The target was a helix-turn-helix domain-containing protein from Streptomyces.

Target sequence: MESQRLTPVEAGKIMGVSPQTLANWRWQGIGPTYVKLTPGRGGRIRYTRASVDAWMREREVDTGVAA

Starting antibody Fv, its heavy (HC) and light (LC) chains each numbered sequentially: VH: EVQLVQSGAEVKKPGASVKVSCKASGYTFTSHVMHWVRQAPGQGLEWIGGINIFLGEPKYRRKFQGRVTMTADTSTSTVYMELSSLRSEDTAVYYCTRSQLSRGHLSLAYWGQGTLVTVSS VL: DVQVTQSPSSLSASVGDRVTITCRSSQSITSILEGSSLSWYLHKPGKAPQLLIYGASNRASGVPDRFSGSGSGTDFTLTISSLQPEDFATYYCLQLGFNPYTFGQGTKVEIK

Every structure and binding effect described here was computed, not measured.

## Trial 1: HC N52M

We began in CDR-H2, where HC N52 lay against the target's W27 and hydrogen-bonded to its backbone. Relative to the starting design, our first incumbent, HC N52M was predicted to bind far worse and was dropped. The variant could not be placed reliably, but methionine presumably could not replace the amide's hydrogen bond.

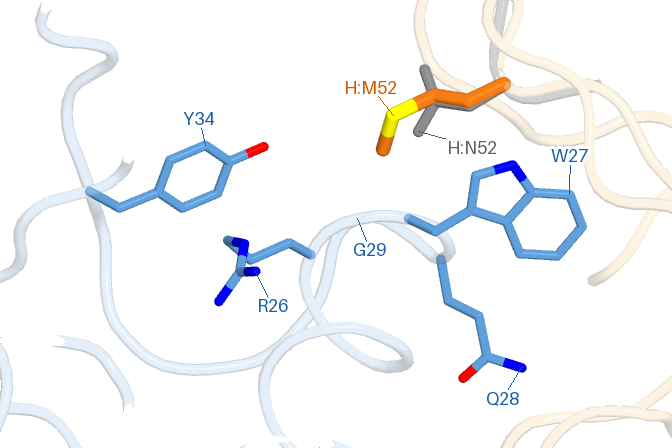
HC N52M laid onto the earlier pose, with the old side chain gray, the new one orange, and target R26, W27, Q28, G29 and Y34 blue. Only one of the repeated predictions is pictured each time, with dashes for its possible hydrogen bonds; only those that persist from model to model count as bonds in the text.

## Trial 2: LC F98D

In CDR-L3, LC F98 had no lasting contact with the target. With LC F98D, the binder was predicted to hold on more firmly, and it became the incumbent. The aspartate only grazed target N24, while LC L33 traded target W25 for R59. Those contacts hardly explained the gain.

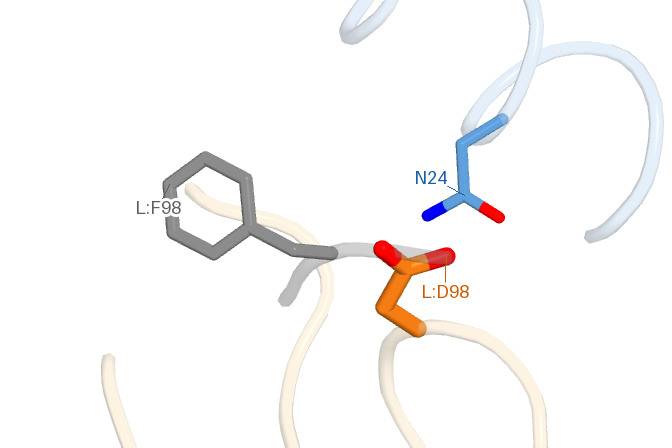
LC F98D beside target N24.

## Trial 3: LC L33F

LC L33, in CDR-L1, rested on the target's helical W55 and R59. The modelled grip of the LC L33F variant neither tightened nor loosened, so leucine stayed. The ring kept only the R59 contact, its extra bulk apparently buying nothing.

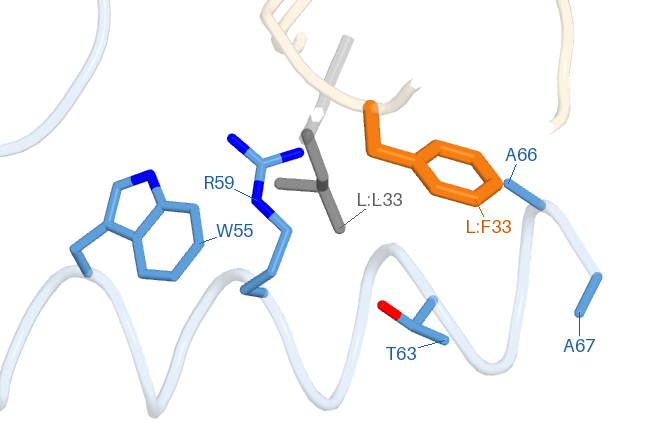
LC L33F near target W55, R59 and T63.

## Trial 4: HC L55R

HC L55, in CDR-H2, nestled against target R26, Y34 and K36. Relative to the incumbent, HC L55R was expected to bind worse and was set aside. Arginine hydrogen-bonded to Y34 but brought positive charge close to R26 and K36, so repulsion was the likely cost. HC F54 also lost target K36, and LC L33 lost target R59.

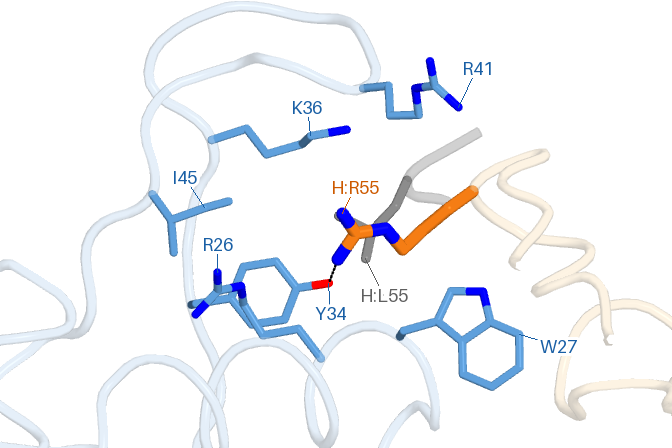
HC L55R among target R26, Y34 and K36.

## Trial 5: LC I32P

LC I32, in CDR-L1, made no consistent target contact. With LC I32P, the binder held on about as firmly in the prediction, and isoleucine remained. Proline merely brushed target R59, suggesting a peripheral position.

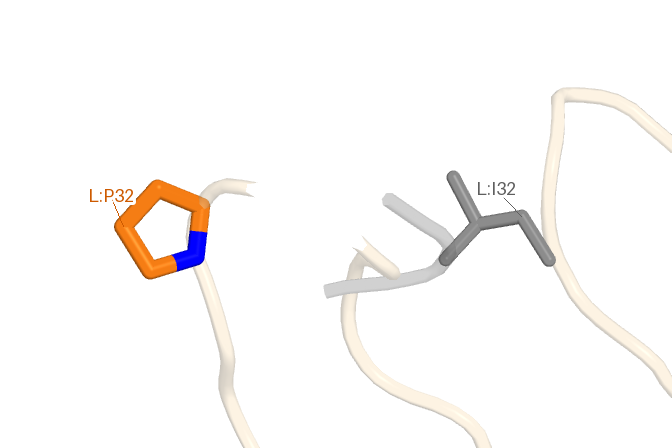
LC I32P, with the old binder laid onto the new pose and no target residue near enough to draw.

## Trial 6: HC G56D

Back in CDR-H2, HC G56 scarcely reached R41, in a target loop. The computed grip of the HC G56D variant tightened, making it the incumbent. Aspartate lay against R41, adding a salt bridge and a hydrogen bond from its own backbone. Complementary charge probably helped.

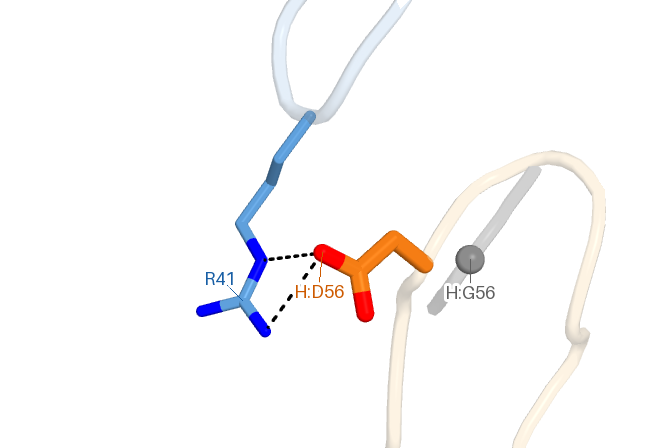
HC G56D beside target R41.

## Trial 7: LC E34I+G97L

Here two changes came together. LC E34, in CDR-L1, skimmed target W25, I30 and R59, while the backbone of LC G97, in CDR-L3, hydrogen-bonded to target Q28. Against the incumbent, LC E34I+G97L was predicted to bind better, and both were carried forward.

LC I34 settled on target W25 and W55, and LC L33 gained both tryptophans and target M56. LC L97 only grazed target N24 and Q28, and HC K59 lost a hydrogen bond to N24. Better coverage of a hydrophobic patch was a plausible reason, though neither change could be credited alone.

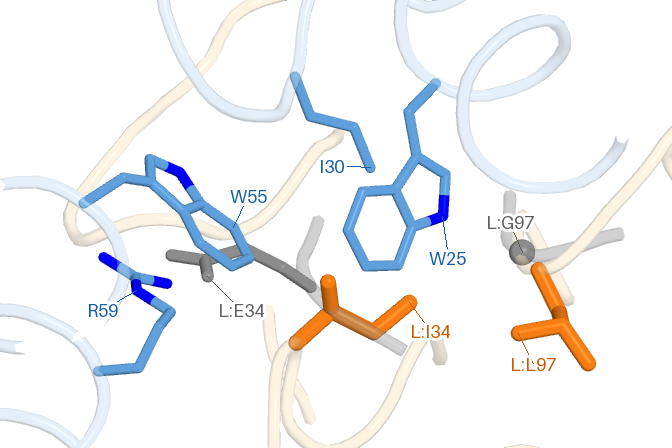
LC E34I+G97L with target W25, I30, W55 and R59.

## Trial 8: LC N99V

LC N99, in CDR-L3, had no regular partner on the target. With LC N99V, the modelled binder held on more firmly and took over as incumbent. Valine packed against target W27, and covering that ring probably outweighed a lost hydrogen bond between the LC L96 backbone and target Q28.

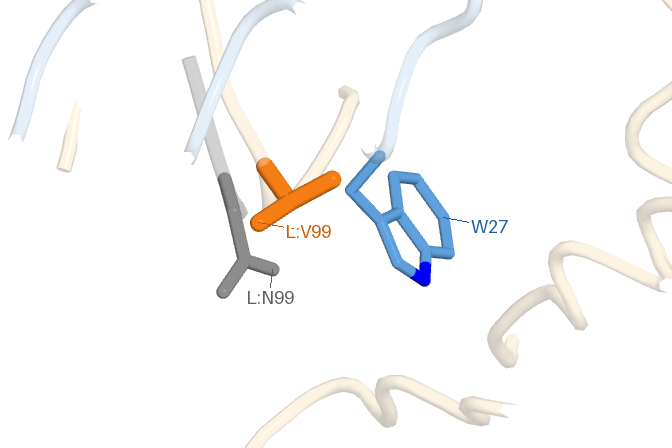
LC N99V beside target W27.

## Trial 9: HC P58L

HC P58, in CDR-H2, lightly touched target W27 and R41. The predicted grip of the HC P58L variant was essentially unchanged, so proline stayed. Leucine just brushed W27, apparently finding little to cover. Elsewhere, HC V33, HC E57 and LC D98 lost contacts with target Q28, W27 and N24, respectively, at no evident cost.

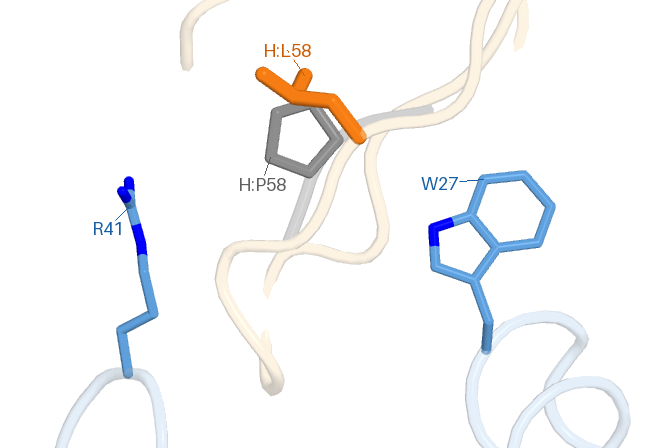
HC P58L near target W27 and R41.

## Trial 10: LC L33I+Y101D

LC L33 covered target W25, W55 and M56, while LC Y101, in CDR-L3, leaned on target Q28 and hydrogen-bonded to it. Compared with the incumbent, LC L33I+Y101D was computed to bind worse, and neither change was kept.

Isoleucine lost M56, and aspartate kept a hydrogen bond to Q28 without the packing. Hydrogen bonds from LC L97 to Q28 and LC D98 to target N24 also disappeared. Thinner packing at either changed site could have been responsible.

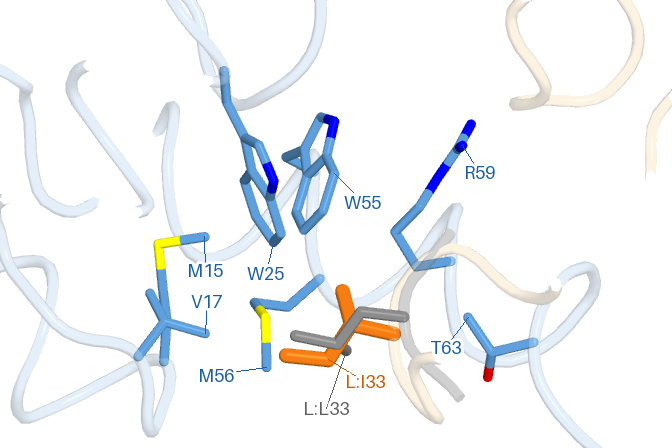
LC L33I among target W25, W55, M56 and R59.

## Trial 11: LC V99I

LC V99 sat against target W27. With LC V99I, the binder was expected to hold the target just as firmly, and valine remained. Isoleucine met the same ring, so its extra carbon seemed unnecessary.

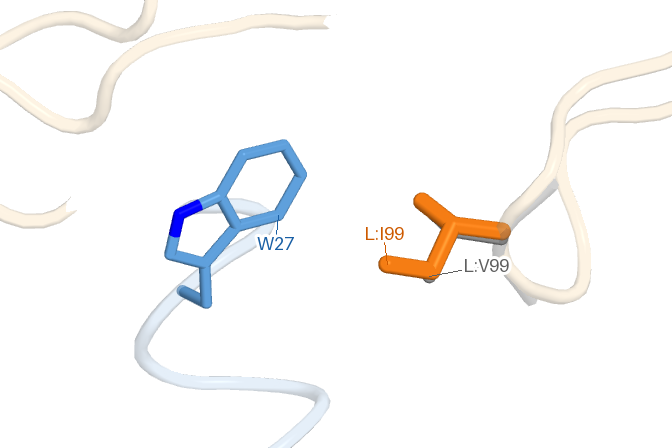
LC V99I beside target W27.

## Trial 12: LC L97F

In the incumbent, LC L97 hydrogen-bonded to target Q28 through its backbone. The modelled grip of the LC L97F variant neither tightened nor loosened, and leucine stayed. Phenylalanine scarcely met Q28. New contacts, from LC I32 to target V65 and LC L96 to Q28, perhaps offset losses from HC V33 to Q28 and LC D98 to target N24.

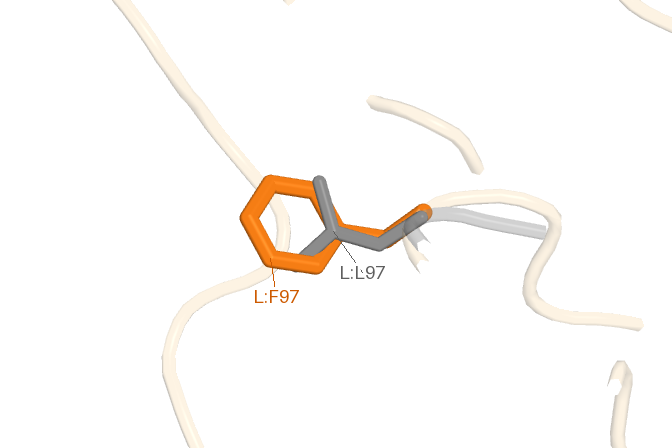
LC L97F, with no target residue near enough to draw.

## Trial 13: LC I34V

LC I34 lay against target W25 and W55. Relative to the incumbent, LC I34V was predicted to bind about the same and was not adopted. Valine reached both rings, and the LC L96 backbone regained its bond to target Q28. The smaller branched side chain apparently sufficed.

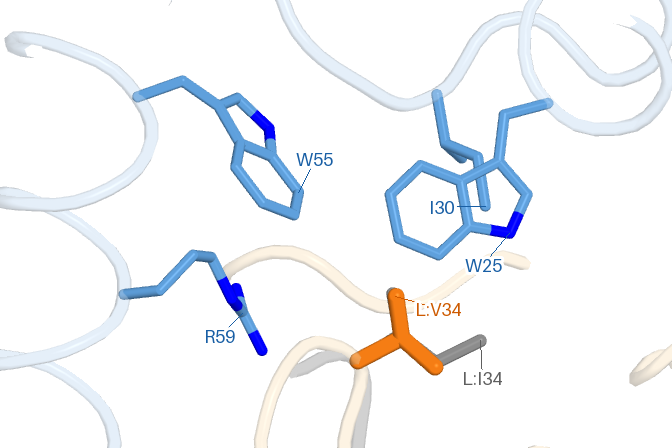
LC I34V with target W25, I30, W55 and R59.

## Trial 14: HC I51L

HC I51, in CDR-H2, made glancing contact with target W27. With HC I51L, the computed hold was just as firm, and the incumbent stood. Leucine's contact was equally faint, which probably made the branching unimportant.

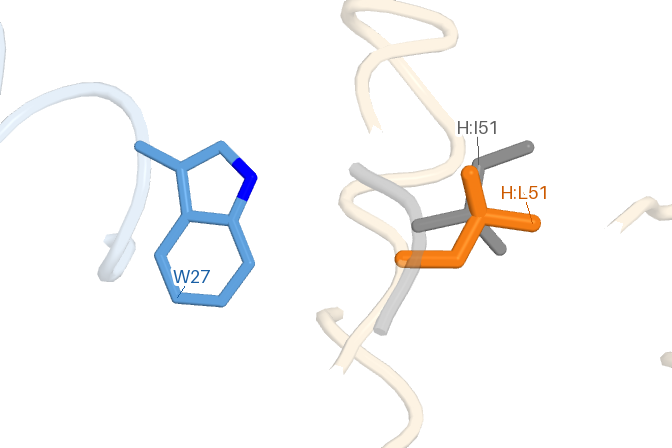
HC I51L near target W27.

## Trial 15: LC V99W

We returned to LC V99, resting on target W27. The predicted grip of the LC V99W variant stayed level, so valine was retained. Tryptophan also lay on W27, and LC I32 picked up target V65. Hydrophobic contact seemed to matter more here than size.

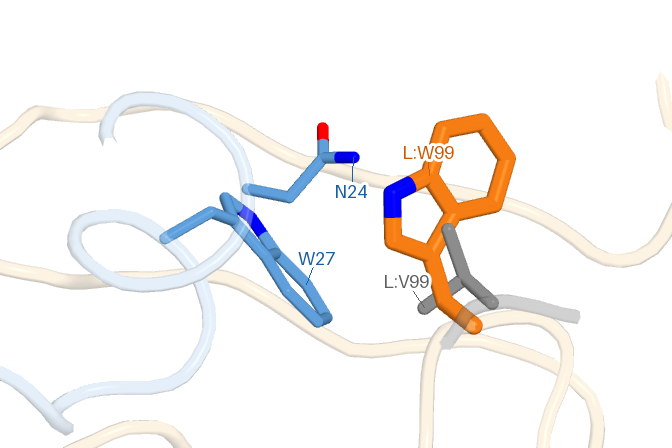
LC V99W with target N24 and W27.

## Trial 16: HC F54Y

HC F54, in CDR-H2, pressed against target Y34 and K36. Against the incumbent, HC F54Y was expected to bind much the same and was not kept. Tyrosine preserved both contacts and added hydrogen bonds with K36, while LC L96 bonded to target Q28. Those bonds may only have replaced bonds to water.

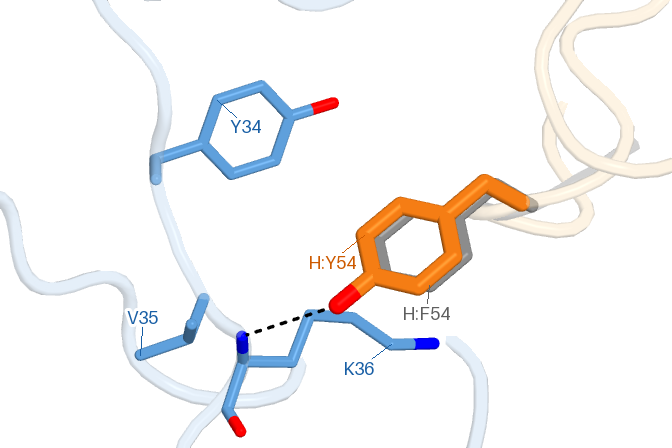
HC F54Y beside target Y34, V35 and K36.

## Trial 17: HC P58A

HC P58 still sat at the fringe of target W27 and R41. With HC P58A, the modelled binder held on about as firmly, and proline again stayed. Alanine grazed W27, and LC D98 lost its hydrogen bond to target N24. As with leucine, the result suggested that proline's rigidity was dispensable.

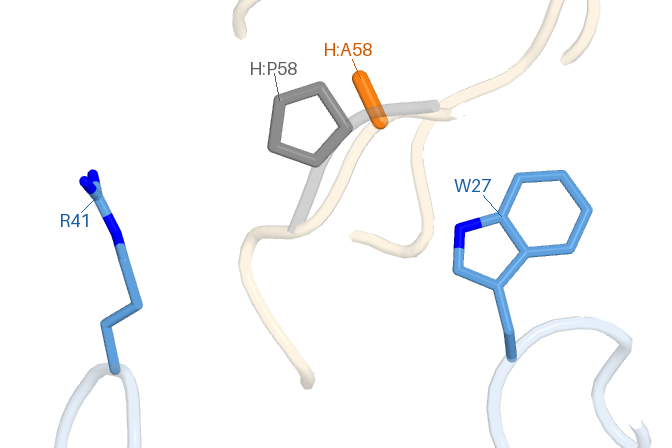
HC P58A near target W27 and R41.

## Trial 18: HC G104I

In CDR-H3, HC G104 only just reached target R59. The computed grip of the HC G104I variant neither tightened nor loosened, leaving glycine in place. Isoleucine packed against target R59 and D62, HC R103 formed a salt bridge with D62, and the LC I32 backbone hydrogen-bonded to target T63. Why these additions brought no gain was unclear.

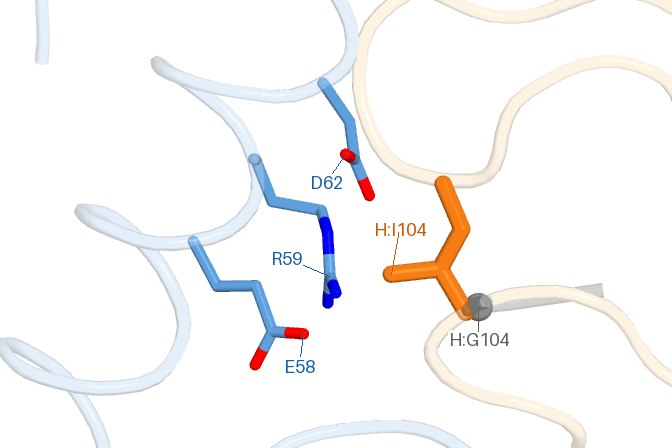
HC G104I with target E58, R59 and D62.

## What the predictions favored

The best design overall emerged from trial 8, carrying HC G56D and LC E34I+G97L+F98D+N99V. It was predicted to bind far better than the start, with a confidently modelled interface.

Its sequence: VH: EVQLVQSGAEVKKPGASVKVSCKASGYTFTSHVMHWVRQAPGQGLEWIGGINIFLDEPKYRRKFQGRVTMTADTSTSTVYMELSSLRSEDTAVYYCTRSQLSRGHLSLAYWGQGTLVTVSS VL: DVQVTQSPSSLSASVGDRVTITCRSSQSITSILIGSSLSWYLHKPGKAPQLLIYGASNRASGVPDRFSGSGSGTDFTLTISSLQPEDFATYYCLQLLDVPYTFGQGTKVEIK

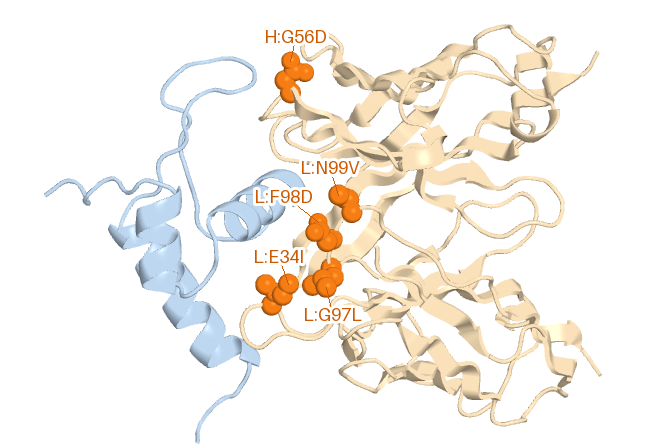
The whole final complex, with the target pale blue, the binder pale orange, and side chains that differ from the start as orange spheres.

So what did this target want? The predictions favored surrounding its W27 with HC V33, H35, N52, E57 and K59, plus a hydrophobic residue at LC 99, where valine was enough. The HC N52 amide bonded to the target backbone at R26 and W27. Nearby, HC L101 and L106 covered target I30, LC Y101 and the LC L97 backbone engaged target Q28, and LC D98, preferred over phenylalanine, hydrogen-bonded to target N24.

On one flank, the models favored aliphatic side chains at LC 33 and 34 against target W25 and W55. On the other, they favored an aromatic ring at HC 54 and leucine at HC 55 against target Y34 and K36, with aspartate at HC 56 facing target R41.

They argued against methionine at HC 52, positive charge at HC 55, and the pair LC L33I+Y101D. Extra bulk or hydrogen bonds at already packed positions, such as LC 99 and HC 54, brought no further predicted benefit.